Q: One tryptophan stands out on this target, in a loop beside a greasy strand surface. What are the target and the starting binder?

The target is the U6 snRNA-associated Sm-like protein LSm1 from Hamiltosporidium: MNNNENVLGTTDFEEFLDKEIVIMLWDGRQIYGILRSFDQYNSITIQNTREIYIHEKLYSEKDIGLVIVRGENIILLGTYKGFLNNFNKMDYLKFCEMTSAIKS

The starting binder is a nanobody, numbered sequentially along the chain shown: QVKLQQSGGGLVQPGGSLRLSCAASESISSFFMMGWYRQAPGNQRELVATILSDGRTRYADSVKGRFTISRDNAKNTVYLQMNNLEPGDTAVYYCNLGRLVGLLLIGSYWGQGTQVTVSS

Predicted structure:
Amino acid sequence: MNNNENVLGTTDFEEFLDKEIVIMLWDGRQIYGILRSFDQYNSITIQNTREIYIHEKLYSEKDIGLVIVRGENIILLGTYKGFLNNFNKMDYLKFCEMTSAIKS
Amino acid sequence: QVKLQQSGGGLVQPGGSLRLSCAASESISSFFMMGWYRQAPGNQRELVATILSDGRTRYADSVKGRFTISRDNAKNTVYLQMNNLEPGDTAVYYCNLGRLVGLLLIGSYWGQGTQVTVSS
């Protein structure tokens, strides 16, 4: 287990406390932030959280602040290591306009 | 670029069954997340079913027990078996396949959509 995609486990959250983590959720959201707490039901609290949106070589982020995530909704959790270095960051509002226009 | 070709939709009576297919232009064994979404007129696109490369699945509450997602790696195809169909299942269904790089879903690809109509 030497990659950023650690398998979700009930006792493994301690190693991620106060570290920046990346989370993939069942509803398709991808978020990162600082893990601050977890409970016996695998619910976690993440601070300074950003939701990540990716389209081709572009990405954008939306600040969503302090977030509580239920463990049942987590597909993957691991250390954030700047995976977007080869992507171009775009302003969130412009990103949303661009991706909405593709559909219209 | 990965191309996804959908098939298997159509008109069906309430209580009927359909199987949707989503054939990929390359091996689906390289995808982490494979799913089916649907969109009825005037509504936002909603997630219906997801299957992960490790076999875990998740379904929307409205389809649990009636729909089954599956895949056949040899045919590079993802399926949605829809049983006991209701008029509320009427929508355009889209398949979506996503590849994982690190812990991020990248290279997400969409099928062209297929209409499913359940007569009232």

A: That tryptophan is the target's Trp26. Around it lie Met24, Ile75 and Leu76 on strands, with Ile54 and Phe83 further along. The binder's CDR2 reaches Trp26 through Thr50, Leu52, Arg56 and Arg58, while CDR3 brings a run of leucines to the greasy strands. Every structure and every binding effect here is computed, not measured, and may prove mistaken. Each round edits the template, meaning the best predicted design so far, and an edit is kept only if the prediction improves.

Q: The first round makes two edits, Thr50→Val in CDR2 and Leu105→Phe in CDR3. How do they fare?

A: Together, Thr50→Val and Leu105→Phe give a poorer predicted binder, so the template stays as it is. The contacts don't explain why. Val50 still packs against Trp26, as Thr50 does. Phe105 keeps Leu105's contact with Met24 and its backbone hydrogen bond to Gln30, and even adds packing on Gln30.

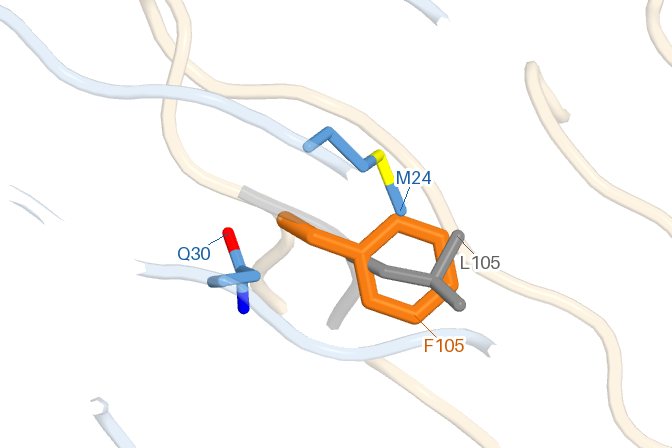
Leu105→Phe beside the target's Met24 and Gln30, with the old side chain in gray, the new one in orange and the target's residues in blue. Dashes in these pictures mark polar contacts in a single prediction; the description keeps to bonds found in a majority of the models.

Q: What about three CDR3 edits at once, Leu100→Phe, Leu103→Pro and Gly107→Glu?

A: Predicted binding is improved with Leu100→Phe, Leu103→Pro and Gly107→Glu, and all three enter the template. Phe100 holds Leu100's place on Met24 and Leu76. Pro103 keeps only Phe83 of Leu103's four partners. Gly107 has no steady contact, whereas Glu107 packs on Ile54 and His55 and its side chain hydrogen-bonds to the backbone of Glu56. The new polar contact may help, but the whole pose shifts too, so no single edit can claim the gain.

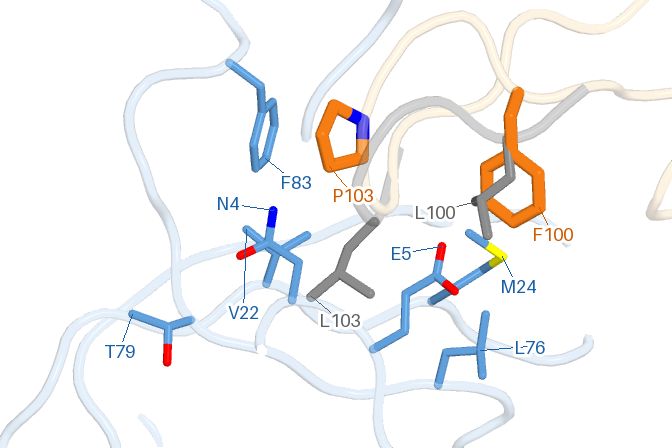
Leu103→Pro and Leu100→Phe near the target's Val22, Met24, Leu76 and Phe83.

Q: Next come Phe32→Met in CDR1 and Glu107→Asp in CDR3. Do they suit the site?

A: Phe32→Met with Glu107→Asp is a poorer predicted binder, and neither is kept. Phe32 packs on Met24, Ile75 and Leu76, but Met32 reaches only Met24. Asp107 still touches Ile54, yet loses His55 and the hydrogen bond to Glu56's backbone, probably because its side chain is shorter. The round can't say which loss matters more.

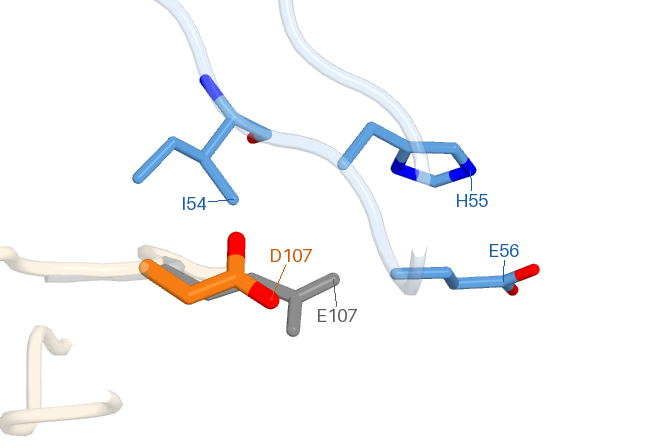
Glu107→Asp beside the target's Ile54, His55 and Glu56.

Q: Then Phe100→Thr, Val101→Trp and Leu104→Ser, all in CDR3?

A: Phe100→Thr, Val101→Trp and Leu104→Ser are expected to hurt badly as a set, and the template is unchanged. In it, Phe100 packs on Met24 and Leu76, Val101 on Phe87, and Leu104 on a pocket of residues including Val22 and Leu76. The edited design has no reliable modelled pose, so its new contacts can't be read. Swapping two greasy side chains for small polar ones is a plausible cause.

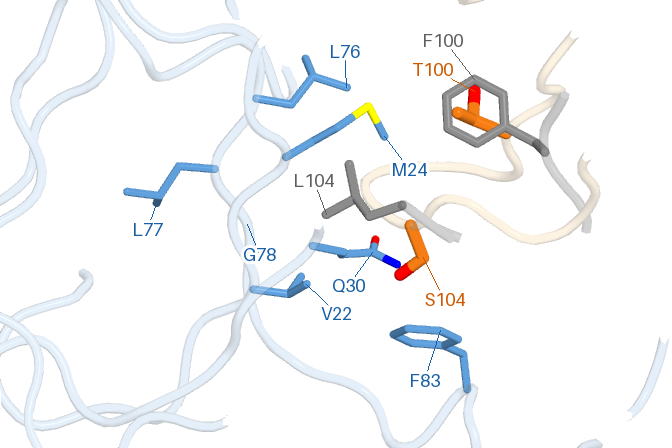
Leu104→Ser and Phe100→Thr near the target's Val22, Met24, Leu76 and Phe83.

Q: How does the pair Met33→Arg, in CDR1, and Gly102→Ala, in CDR3, do?

A: Met33→Arg plus Gly102→Ala is a better predicted binder, and both edits join the template. Met33 packs on Met24 and Ile75; Arg33 gives that up, and its side chain hydrogen-bonds to the backbone of Trp26 instead. Ala102 makes only a faint contact with Phe83. Nearby, Leu105 gains Val22 and Gln30 but lets go of Phe87, and Val101 gains Ile54. Arginine's hydrogen bond is a likely contributor, though the two edits aren't separated.

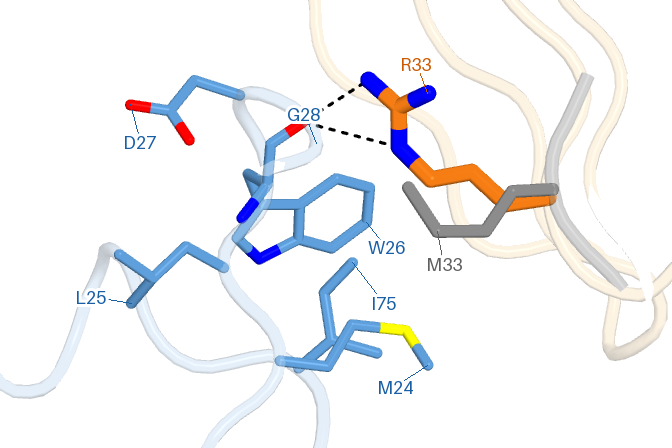
Met33→Arg beside the target's Met24, Trp26 and Ile75.

Q: Leu105→Pro and Ile106→Phe change neighbours in CDR3. What happens?

A: Predicted binding is sharply reduced by Leu105→Pro and Ile106→Phe together, so both are dropped. Leu105 packs on Val22, Gln30, Ile54, Phe83 and Leu84; Pro105 keeps just Ile54 and Phe83. Phe106 holds on to Ile106's contact with Met24 and its backbone hydrogen bond to Gln30. The pose also shifts, and Val101 loses both Ile54 and Phe87. Proline's smaller side chain may leave part of the greasy surface uncovered.

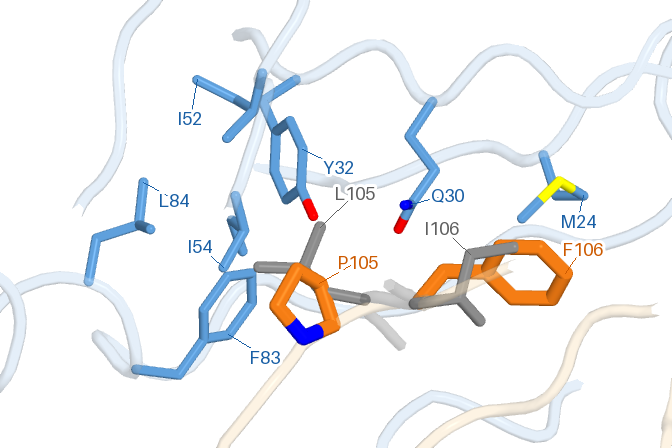
Leu105→Pro and Ile106→Phe near the target's Met24, Gln30, Ile54, Phe83 and Leu84.

Q: And Leu104→Gly with Ile106→Arg, also in CDR3?

A: Leu104→Gly and Ile106→Arg make a far poorer predicted binder, and the template stands. Leu104 now packs on Val22, Leu76 and Gly78, while Ile106 packs on Met24. No dependable pose comes out for the pair. One edit removes a greasy side chain and the other puts a charge beside Met24, either of which could plausibly cost binding.

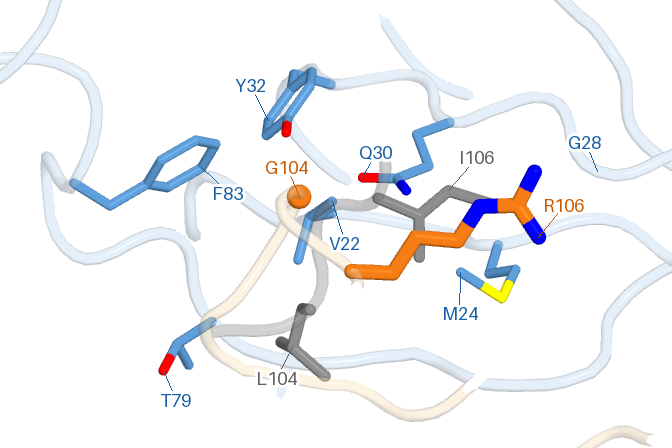
Leu104→Gly and Ile106→Arg near the target's Val22, Met24 and Gln30.

Q: What do Leu52→Gly in CDR2 and Phe100→Trp and Ile106→Phe in CDR3 do?

A: Leu52→Gly, Phe100→Trp and Ile106→Phe are expected to hurt a great deal in combination, and none is carried forward. Leu52 is the template residue that packs on both Trp26 and Ile75, and glycine has no side chain to do so. That is a reasonable suspicion only, since the model settles on no interface and two larger aromatics arrive at the same time.

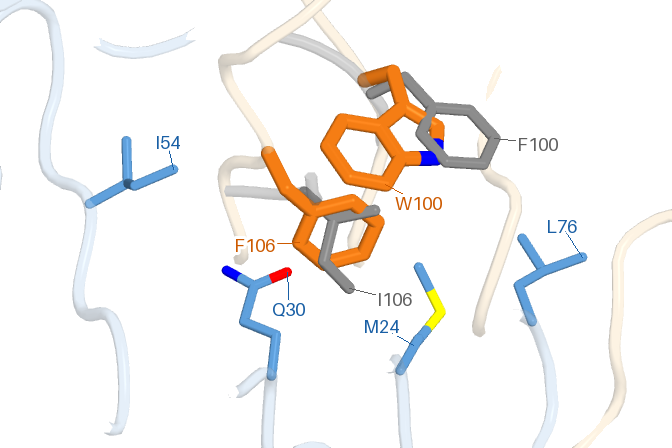
Phe100→Trp and Ile106→Phe, laid onto the earlier design's pose, near the target's Met24, Gln30, Ile54 and Leu76.

Q: Phe32→Tyr, Thr50→Leu and Glu107→Lys touch all three CDRs. Is the template improved?

A: No: with Phe32→Tyr, Thr50→Leu and Glu107→Lys, predicted binding falls steeply, and the template holds. Tyr32 and Leu50 keep the contacts of the residues they replace. Lys107 loses His55 but packs on Glu56 and still hydrogen-bonds to its backbone. Elsewhere, Arg33 and Tyr37 lose their side-chain hydrogen bonds to the backbones of Trp26 and Asp27. Those losses may account for some of the drop, but not clearly for all of it.

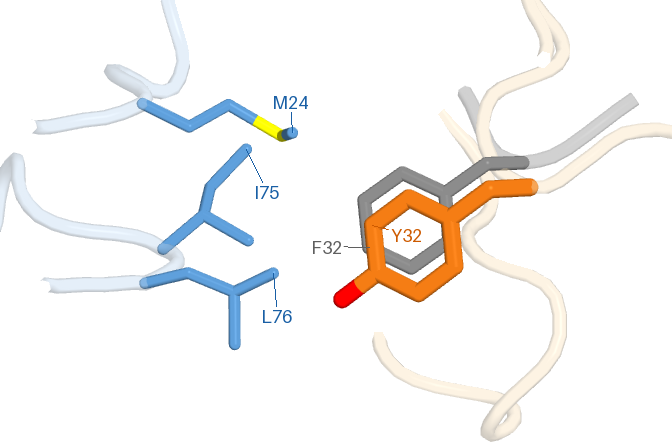
Phe32→Tyr beside the target's Met24, Ile75 and Leu76.

Q: Now Arg33→Asn in CDR1 and Pro103→Gln in CDR3?

A: The pair Arg33→Asn and Pro103→Gln is a poorer predicted binder, so Arg33 and Pro103 remain. Asn33 packs on Met24 but lacks Arg33's hydrogen bond to Trp26's backbone, perhaps because it is shorter. Gln103 only grazes Phe83 and Lys81, where Pro103 packs on Phe83. Phe100 also loses Met24, and Leu105 loses Val22 and Gln30.

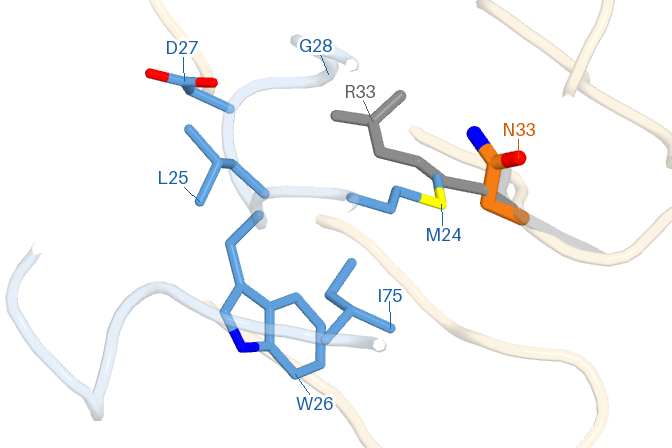
Arg33→Asn beside the target's Met24, Trp26 and Ile75.

Q: Does Pro103→Glu work alongside Ile106→Phe?

A: Predicted binding is reduced with Pro103→Glu and Ile106→Phe, and neither is adopted. Both new residues keep the old direct contacts: Glu103 on Phe83, and Phe106 on Met24 with its backbone hydrogen bond to Gln30. The changes lie around them. Phe100 loses Met24, Val101 loses Ile54 and Leu104 loses Leu76, although Arg33, Leu47 and Leu105 each gain a contact. A charge at 103 may sit poorly among greasy neighbours.

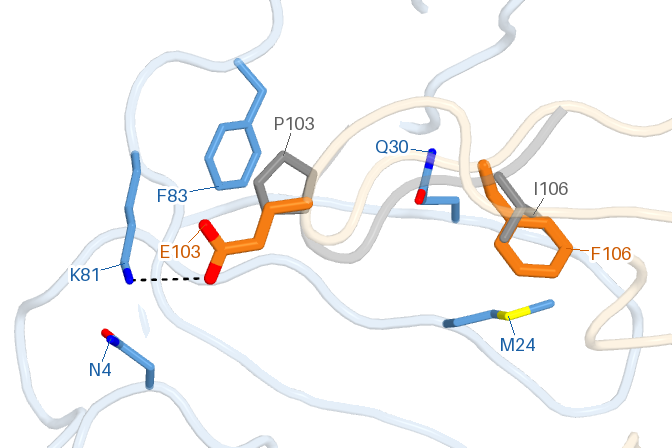
Ile106→Phe and Pro103→Glu near the target's Met24, Gln30, Lys81 and Phe83.

Q: Turning to CDR2, what of Leu52→Asn and Arg56→Tyr?

A: Leu52→Asn and Arg56→Tyr yield a much poorer predicted binder, leaving the template untouched. Asn52 keeps Trp26 but loses Ile75, a greasy residue that a polar side chain likely suits less well. Arg56 packs on Trp26, whereas Tyr56 finds no lasting contact. The two losses come together, so their shares are unknown.

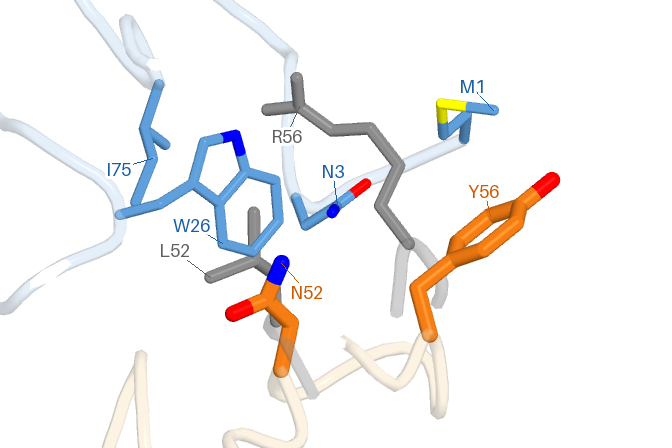
Leu52→Asn and Arg56→Tyr near the target's Trp26 and Ile75.

Q: And Leu52→Tyr, Phe100→Asp and Ile106→Tyr?

A: Leu52→Tyr, Phe100→Asp and Ile106→Tyr are expected to hurt severely, and all three are rejected. The modelled complex is too uncertain to show new contacts. In the template, Phe100 lies on Met24 and Leu76, so a negative charge there is a likely problem, though the other two edits may add to it.

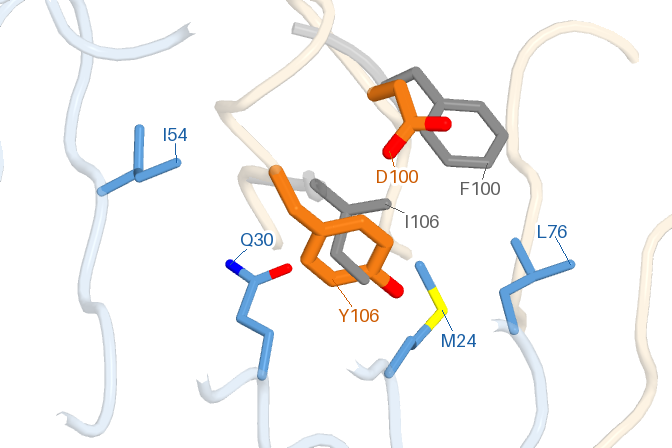
Ile106→Tyr and Phe100→Asp, laid onto the earlier design's pose, near the target's Met24, Gln30, Ile54 and Leu76.

Q: Phe100→Gln comes with Leu104→Phe. Does the larger 104 side chain make up for a polar 100?

A: It doesn't: Phe100→Gln with Leu104→Phe is a far poorer predicted binder, and the template is kept. Phe104 gains Met24 and Leu77 on top of Leu104's contacts. Gln100, however, has no steady partner, and Val101, Pro103 and Leu105 each lose one. Polar glutamine probably can't replace phenylalanine on this greasy patch.

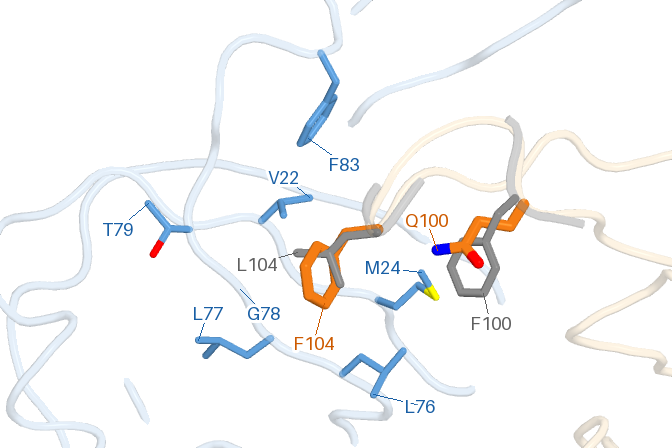
Leu104→Phe and Phe100→Gln near the target's Val22, Met24, Leu76 and Leu77.

Q: How do Leu52→Trp, Arg58→Lys and Val101→Met turn out?

A: Predicted binding drops heavily with Leu52→Trp, Arg58→Lys and Val101→Met, and none is kept. Arg58 packs on Trp26 and hydrogen-bonds to Asn73 and to the backbone of Glu72. Lysine keeps the charge but has a different, smaller head group, which may not serve all of those contacts. Without a trustworthy pose, that remains a guess, and the other two edits could matter as much.

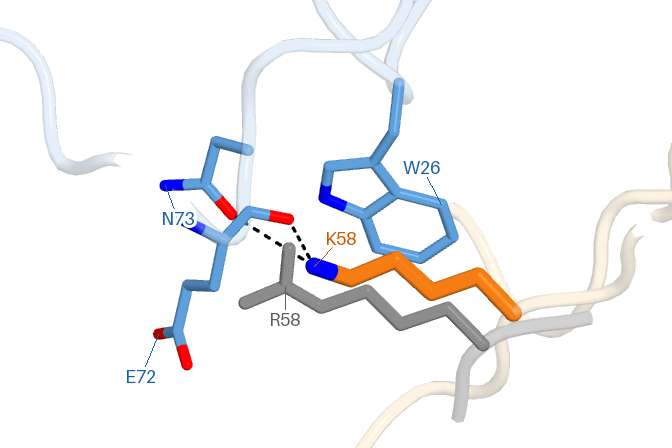
Arg58→Lys beside the target's Trp26, Glu72 and Asn73.

Q: What about Arg33→Gln, Leu52→Phe and Thr57→Val?

A: Arg33→Gln, Leu52→Phe and Thr57→Val give a much poorer predicted binder, so the template carries on. Gln33 has no steady contact in place of Arg33's hydrogen bond to Trp26's backbone. Phe52 keeps Ile75 but loses Trp26, and Val57 loses Thr57's slight touch there. Leu47 moves onto Trp26 and Asp27, while Arg56 leaves Trp26 for Ile75. The lost hydrogen bond may be part of the cost.

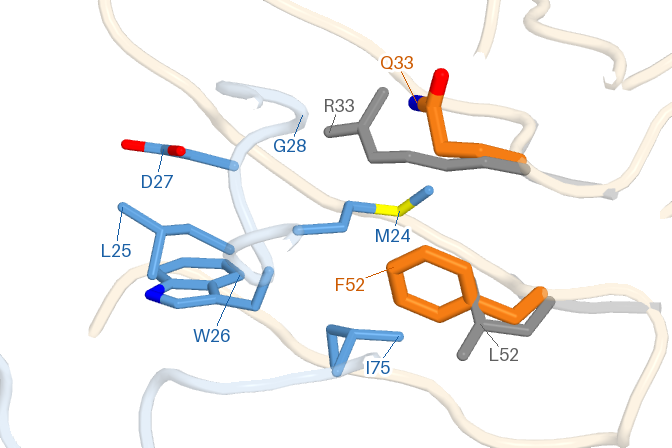
Leu52→Phe and Arg33→Gln near the target's Met24, Trp26 and Ile75.

Q: And Leu52→Tyr, Leu105→Pro and Glu107→Arg?

A: Leu52→Tyr, Leu105→Pro and Glu107→Arg together are expected to hurt greatly, and the template doesn't change. No convincing pose emerges, so the contacts can't assign blame. Glu107→Arg does reverse the charge at a residue that packs on His55, and proline again replaces the widely packed Leu105.

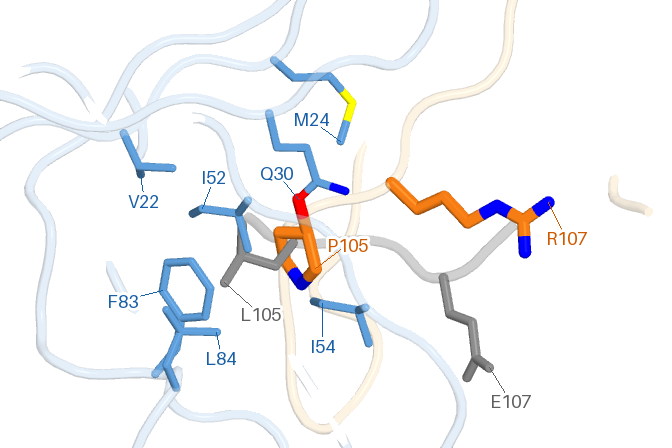
Leu105→Pro and Glu107→Arg near the target's Val22, Gln30, Ile54, Phe83 and Leu84.

Q: Which design is the best overall?

A: It is the start plus Leu100→Phe, Leu103→Pro, Gly107→Glu, Met33→Arg and Gly102→Ala, a far better predicted binder than the starting design.

Best predicted design: QVKLQQSGGGLVQPGGSLRLSCAASESISSFFRMGWYRQAPGNQRELVATILSDGRTRYADSVKGRFTISRDNAKNTVYLQMNNLEPGDTAVYYCNLGRFVAPLLIESYWGQGTQVTVSS

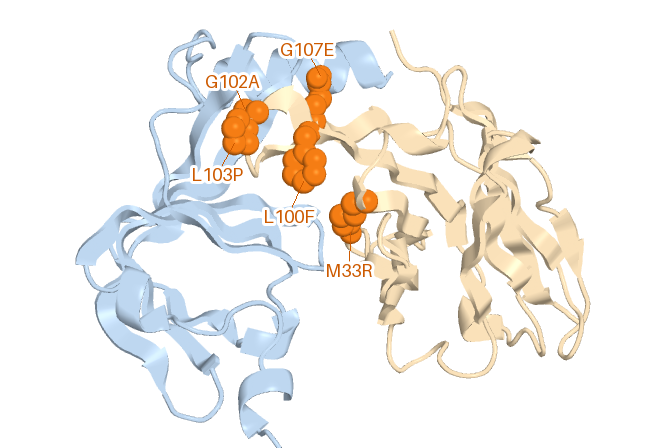
The whole final complex, with the target in pale blue, the binder in pale orange and the side chains that differ from the start as orange spheres.

Q: So what does this target want from a binder?

A: The predictions favor greasy side chains of fitting shape over the strands. Phe100 belongs on Met24 and Leu76; threonine, glutamine, aspartate and tryptophan there all appear in much poorer designs. Leu104 and Leu105 cover the surface from Val22 to Leu84, and small, polar or proline replacements are best avoided. Ile106 is best left alone, since even phenylalanine, which can keep its contacts, never appears in an improved design. Phe32 also looks worth keeping.

Around Trp26, the predictions favor Leu52, which bridges to Ile75. Glycine, asparagine and three aromatics all coincide with large losses. Arg33, Arg56 and Arg58 add polar contacts or packing there, and shorter or uncharged stand-ins for Arg33 fare worse. At the far edge, Glu107 seems to need both its length and its negative charge, while Pro103 is preferred to glutamine or glutamate.

All of this keeps some doubt, because every round combines edits. One question stays open: the binder's Arg45 lies near the target's Lys103, a like charge that no round tests.